The target is a DUF6894 domain-containing protein from Methylobacteriaceae.

Target sequence: MTHLYFHCGHSGELLLDYRGADVTDLKEARDRALAVARSVMETAYGHQDFSDWFVCVGDEDDEELMRVPFTSALPTLH

Starting minibinder: NRAAAPHYIIFSPNFDSLMAVIDRLAKEGEELAESEEDREAVREIISELRELVREGGSGSDQAAFWSELLKLARRYLRLMRKLRRKRA

Computed backbone of the complex, before any changes:
């Protein structure tokens, strides 16, 4: 297991994850990043444009492992 | 729906909001630090954060401002994790 941090942001706002979460592999890390993005969009009442937002996934040394756009978390079932 | 944000520190593009967040971080870090060396480390990063916010409003490059803010904030959180481990 690896402990990773799931920060969110864009050029005008930063949500800094201070607790992180344990994941077993990169697939789980990506799935959690998508869930985090959906949660942030839901908290913002669903009316804000998130097209330039992303989840920056980093380890304890702040090494960036992946960057997941919020647009990847948008539903496509409509 | 419930907010999912209790695990996040939010930095918004509002001077008063940024300074209030930095003040909360400073208070938490000062309470965690038990040695003068650690207290000085906390004060150093907090001073850098305050200076960045005060001067960032006069700068023309918003992307550079947020990049530096992210770097300093992550350094501070790393220090906070270290301090918590010392007390555990």
């Amino acid at each position: 297991m690896t402990h990773l941090y799931f920060h969110c942001g864009h050029s005008g706002e930063l949500l800094l994850d201070y607790r992180g979460a344990d994941v077993t592999d990169l697939k789980e890390a990506r799935d959690r990043a998508l869930a985090v993005a959906r949660s942030v969009m839901e908290t913002a009442y669903g009316h804000q444009d998130f097209s330039d937002w992303f989840v920056c996934v980093g380890d304890e040394d702040d090494e960036e492992l992946m960057r997941v756009p919020f647009t990847s978390a948008l539903p496509t079932l409509h | 729906n419930r907010a999912a944000a209790p695990h996040y520190i939010i930095f918004s593009p509002n001077f008063d909001s940024l300074m209030a967040v930095i003040d909360r971080l400073a208070k938490e870090g000062e309470e965690l630090a038990e040695s003068e060396e650690d207290r000085e480390a906390v004060r150093e990063i907090i001073s850098e954060l305050r200076e960045l916010v005060r001067e960032g409003g006069s700068g023309s490059d918003q992307a550079a401002f947020w990049s530096e803010l992210l770097k300093l904030a992550r350094r501070y959180l790393r220090l906070m994790r270290k301090l918590r481990r010392k007390r555990a």

All structures and binding effects here are computed, not measured.

## Variant 1: A4H/Q62L

The A4H/Q62L variant is expected to bind on par with the starting design, which remains the baseline. Histidine enters the binder's N-terminal loop and leucine its third helix. Neither design can be placed reliably on the target, so there are no contacts to compare.

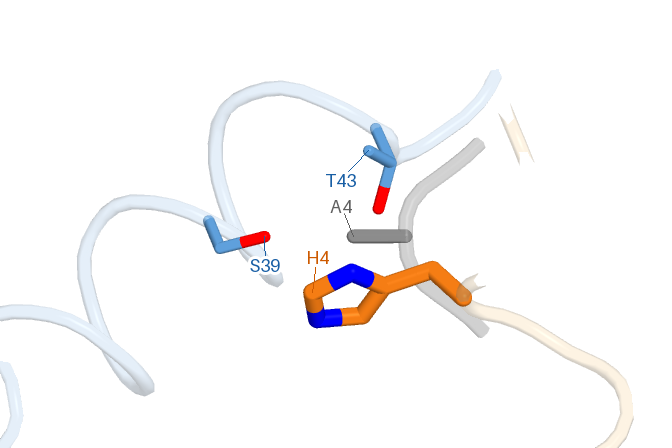
A4H with target S39 and T43, showing the old side chain in gray, the new one in orange and target residues in blue. Only one of the repeated predictions is pictured each time, with dashes for its possible hydrogen bonds; the text goes by what most predictions agree on, which may be fewer bonds.

## Variant 2: H7G

The H7G variant binds the target better, by prediction, and becomes the baseline. The binder now takes a defined position, with G7, just before its first strand, forming backbone hydrogen bonds to target Y18 and R19. Glycine's small size and flexibility may let the two backbones approach.

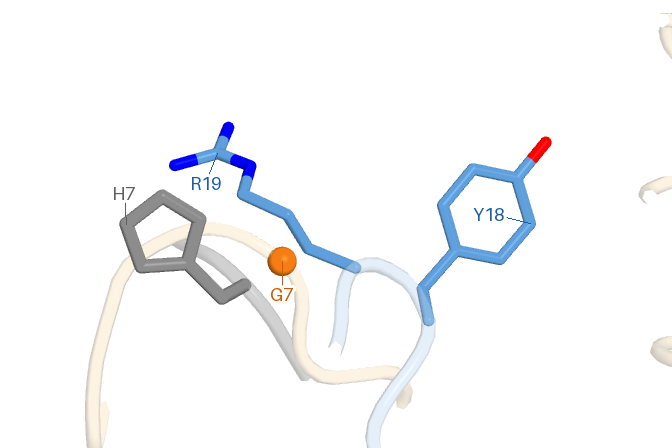
H7G with target Y18 and R19.

## Variant 3: F11L/R81E

In the models, F11L/R81E appears to compromise binding severely, leaving no reliable complex. In the baseline, binder F11 pairs with the backbone of target L14 and covers L14 and L16. Binder R81 hydrogen-bonds to target Y5 and the E60 backbone. Leucine offers less surface than phenylalanine, and glutamate brings negative charge toward an acidic loop, so either could be responsible.

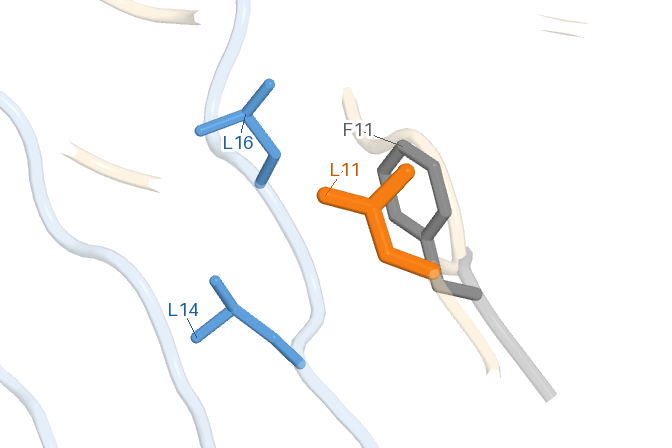
F11L with target L14 and L16.

## Variant 4: Y8F/E28D/L77M

For Y8F/E28D/L77M, the predicted verdict is neutral, and the baseline stays. Without its hydroxyl, binder residue 8 loses a hydrogen bond to the target F6 backbone, but still lies against L15, L16 and D17 and adds target C8 and V40. The shorter binder D28 loses the hydrogen bond to target Y18, while M77 keeps leucine's contacts with target L16 and Y18. New packing may offset the losses.

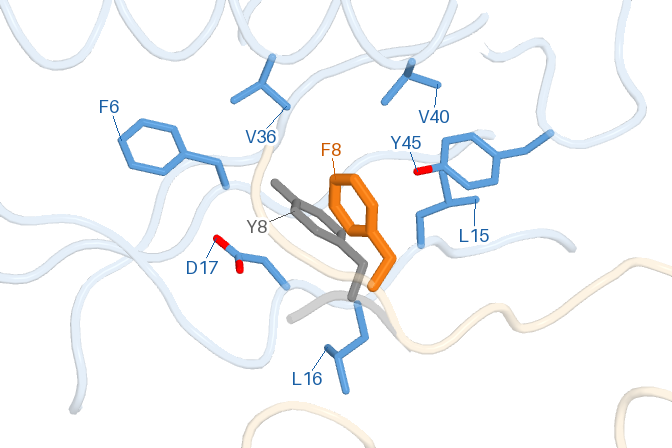
Y8F with target F6, L15, L16, D17 and V40.

## Variant 5: R2Y/A4F

Relative to the baseline, R2Y/A4F barely alters the modelled association and is not kept. Binder F4 gains packing against target L15, V40 and T43, while Y2 finds no lasting partner. Elsewhere, binder E28 loses its hydrogen bond to target Y18, and binder R85 its salt bridge to E60, possibly cancelling the gain.

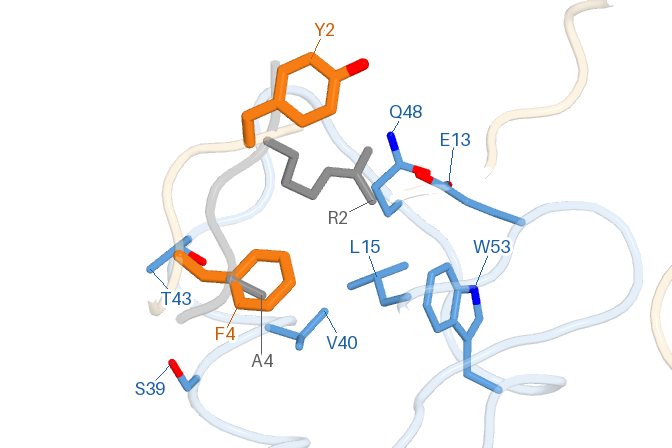
R2Y/A4F with target residues including L15, V40 and T43.

## Variant 6: I9P/A73R

The I9P/A73R variant is expected to bind far more weakly than the baseline, and its placement becomes uncertain. Binder I9 pairs with the backbone of target L16, and binder A73 rests against that same leucine. Proline lacks the amide hydrogen used in strand pairing, while arginine puts bulk and charge at a hydrophobic contact. Both are plausible causes.

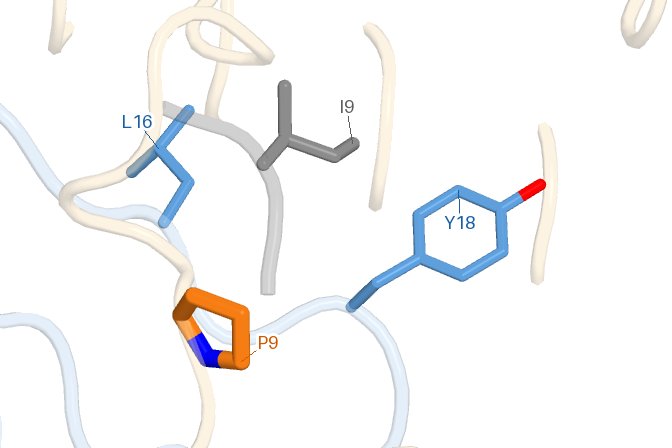
I9P overlaid on the earlier design's pose, with target L16 and Y18.

## Variant 7: I10V/Q62R

The I10V/Q62R variant probably binds better, according to the models, and both mutations carry forward. Binder I10 only grazes target E13 to L15, whereas the smaller V10, also well suited to a strand, settles against L15. Binder R62 brushes target S11 and G12, and binder R2 gains packing with W53. Some contacts with target Y18 and R19 disappear, and neither mutation can be credited alone.

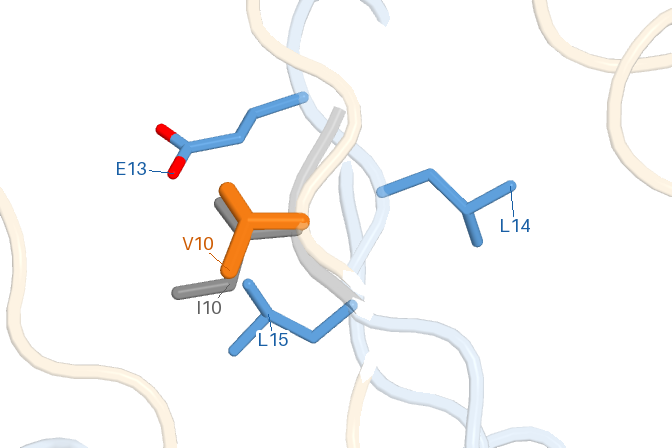
I10V with target E13, L14 and L15.

## Variant 8: P13K

Computationally, P13K appears to compromise binding, so proline stays. Binder K13 gains packing and a backbone hydrogen bond with target G12, which proline only skims. However, binder R2 loses its salt bridge to target E13 and its contacts with Q48 and W53. These distant losses may outweigh the local gain.

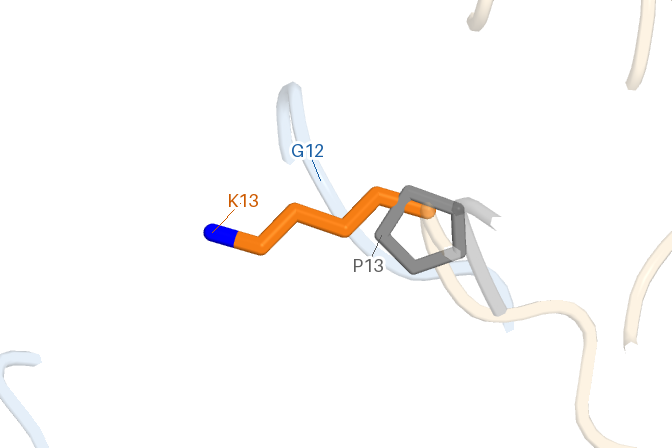
P13K with target G12.

## Variant 9: A4N

Looking at A4N, the predicted binding verdict is neutral, and the baseline is unchanged. Binder A4 has no persistent contact, and asparagine only just reaches target T43, consistent with a peripheral position.

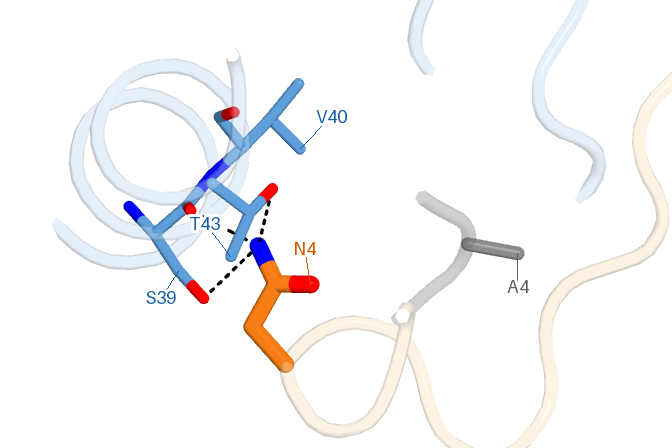
A4N with target S39, V40 and T43, the old binder overlaid on the new pose.

## Variant 10: A3G/P6G/F11H

Relative to the baseline, A3G/P6G/F11H greatly weakens the predicted association, and no dependable binding mode remains. Binder A3 and P6 make only glancing contacts, so the more polar histidine facing target L14 and L16 is a natural suspect. The new glycines could also loosen the binder's loop.

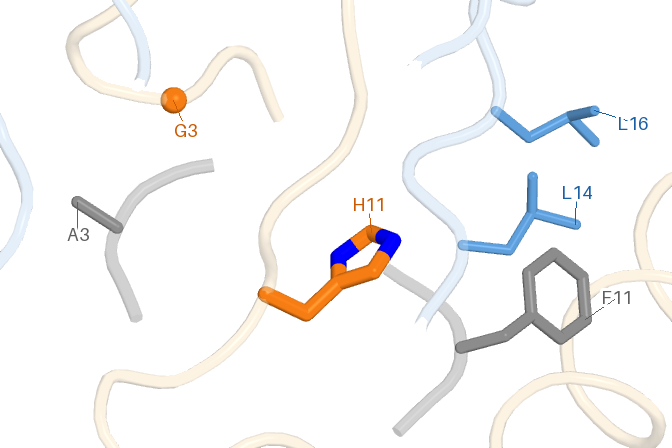
F11H/A3G overlaid on the earlier design's pose, with target L14 and L16.

## Variant 11: L77D/R85K

The L77D/R85K variant is predicted to show much weaker binding, with no settled position on the target. In the baseline, binder L77 covers target L16 and Y18, while R85 hardly reaches target E60. Methionine is tolerated at 77 in variant 4, which suggests that burying aspartate's charge is the problem, although R85K is not tested separately.

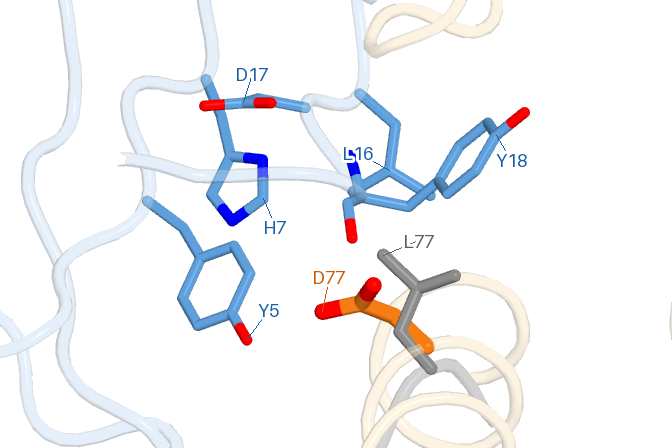
L77D with target Y5, H7, L16, D17 and Y18.

## Variant 12: A4N/G57M/S67A

The A4N/G57M/S67A variant binds better in the models and becomes the baseline. None of these positions holds a target contact before or after, so direct contacts do not explain the gain. A4N alone is neutral, and methionine and alanine may stabilize the binder's second and third helices. Elsewhere, binder R81 gains a salt bridge to target D62, while binder R2 and W66 lose hydrogen bonds.

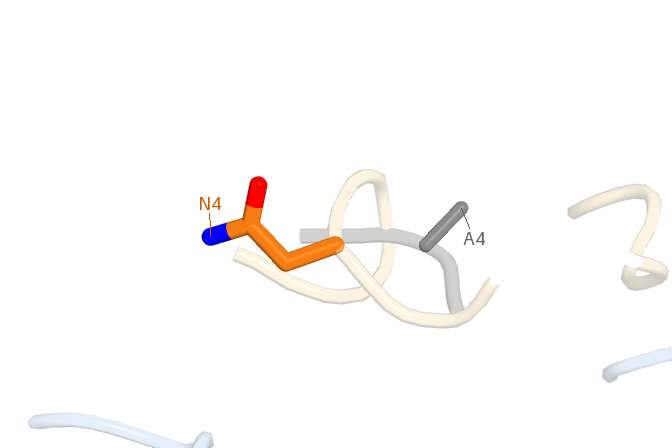
A4N, with the old binder overlaid on the new pose and no target residue near enough to draw.

## Variant 13: L69I/R81Y

By prediction, L69I/R81Y appears to impair binding heavily, and the complex is no longer well defined. Tyrosine cannot reproduce the salt bridge from binder R81 to target D62, and may disturb its hydrogen bonds to Y5 and E60. Binder L69 lies against target L14, where a β-branched isoleucine could also fit the helix or the contact poorly.

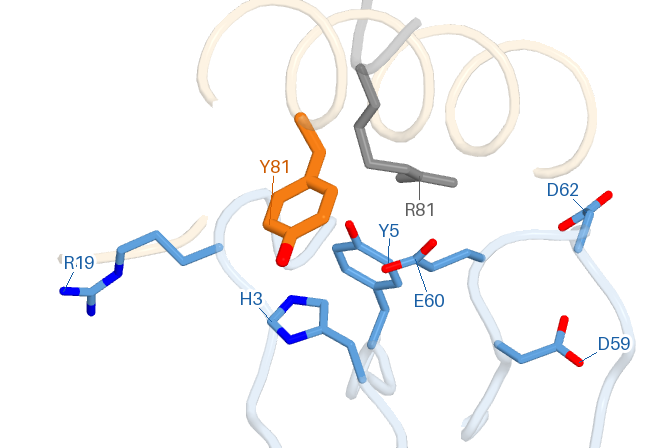
R81Y with target residues including Y5, E60 and D62.

## Variant 14: V10I/S12T

For V10I/S12T, the computed verdict is unfavorable, and neither is kept. Restoring isoleucine trades binder V10's packing on target L15 for marginal contacts, while residue 12 stays at the fringe near target G12. Together with variant 7, this suggests that valine fits better, though both comparisons include a second mutation.

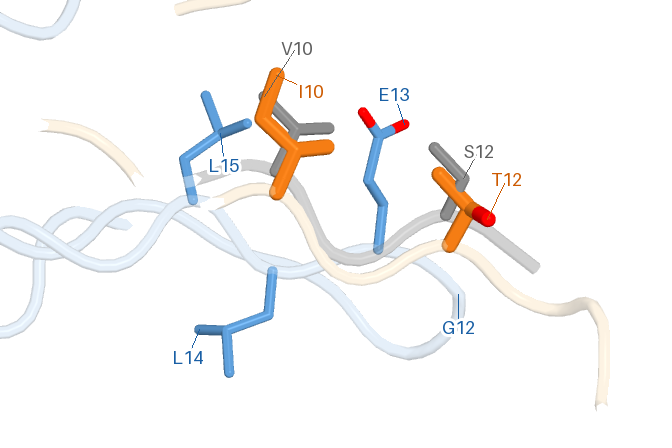
V10I/S12T with target G12, E13, L14 and L15.

## Variant 15: G7A/F11Y/R78H

Against the baseline, G7A/F11Y/R78H sharply weakens the modelled association and yields no trustworthy placement. Each mutation alters a contact residue. Alanine may hinder the backbone bond to target Y18, tyrosine adds a hydroxyl near target L14 and L16, and histidine is unlikely to keep binder R78's salt bridge to target D61.

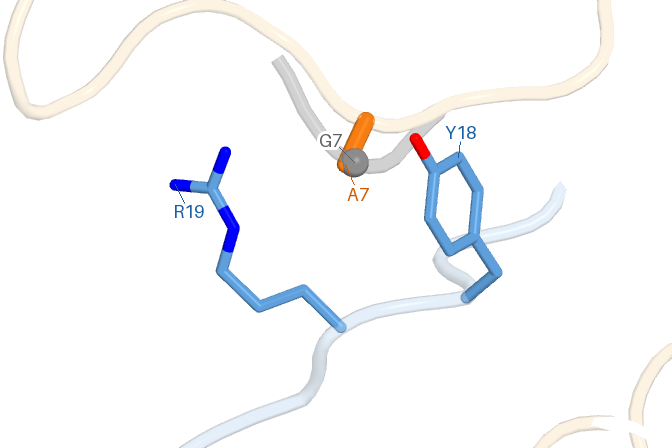
G7A with target Y18 and R19.

## Variant 16: F11I/L69I

The F11I/L69I variant is expected to bind far more weakly than the baseline, with no clear docking position. Both original residues press against target L14, and F11 also covers target L16. The replacements remain hydrophobic, so shape probably matters too. Every variant altering either position fares badly, but none changes one alone.

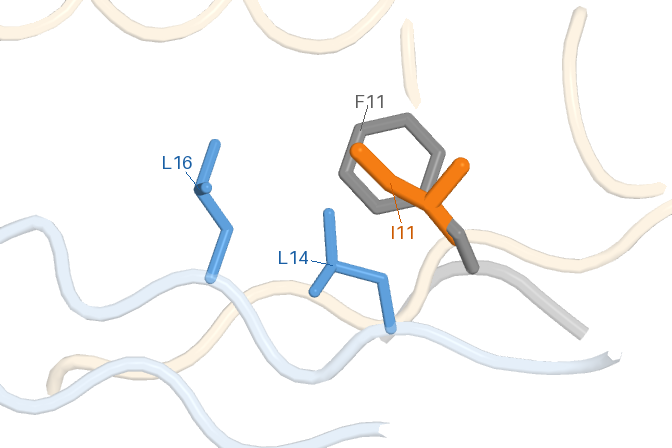
F11I with target L14 and L16.

## Variant 17: I45V/L70F

The I45V/L70F variant binds the target far better, by prediction, and becomes the baseline. Binder F70 keeps leucine's contacts with target H7 and L14 and extends to L16 and C56. The ring plausibly fills this surface more completely, outweighing lost polar contacts with target E60 and D62. Binder residue 45 has no lasting target contact, though an internal contribution from I45V cannot be excluded.

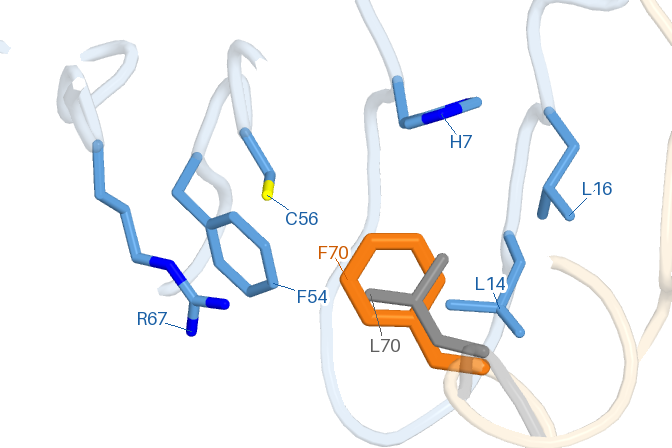
L70F with target H7, L14, L16, F54, C56 and R67.

## Final design

The best design overall carries A4N/H7G/I10V/I45V/G57M/Q62R/S67A/L70F and is predicted to bind far better than the start.

Final sequence: NRANAPGYIVFSPNFDSLMAVIDRLAKEGEELAESEEDREAVREVISELRELVREGMSGSDRAAFWAELFKLARRYLRLMRKLRRKRA

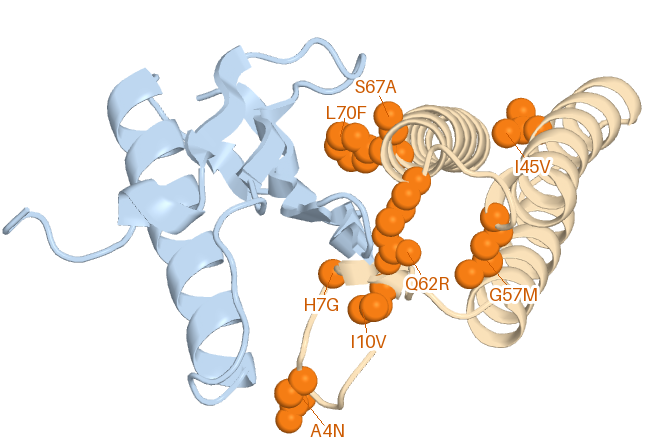
The final complex, with the target in pale blue, the binder in pale orange and side chains that differ from the start as orange spheres.

## What this target wants from a binder

The predictions favor a binder strand paired along the target's backbone, with G7, I9 and F11 bonding to target Y18, L16 and L14, respectively. Glycine at 7 is the only gain isolated by a single mutation. Binder position 8 accepts tyrosine or phenylalanine, and valine seems preferable at 10.

Around target L14 and L16, the models favor closely fitting hydrophobic side chains: aromatics at binder 11, 66 and 70, leucine at 69, a small alanine at 73, and leucine or methionine at 77. Arginines at binder 78 and 81 complement the target's acidic E60 to D62 loop.

The changes to avoid, inferred from combined mutations, are proline in the pairing strand, charge at 73 or 77, and replacement of F11, L69, R78 or R81. Extra contacts from binder loop positions 4 and 13 bring no predicted benefit in the variants that make them.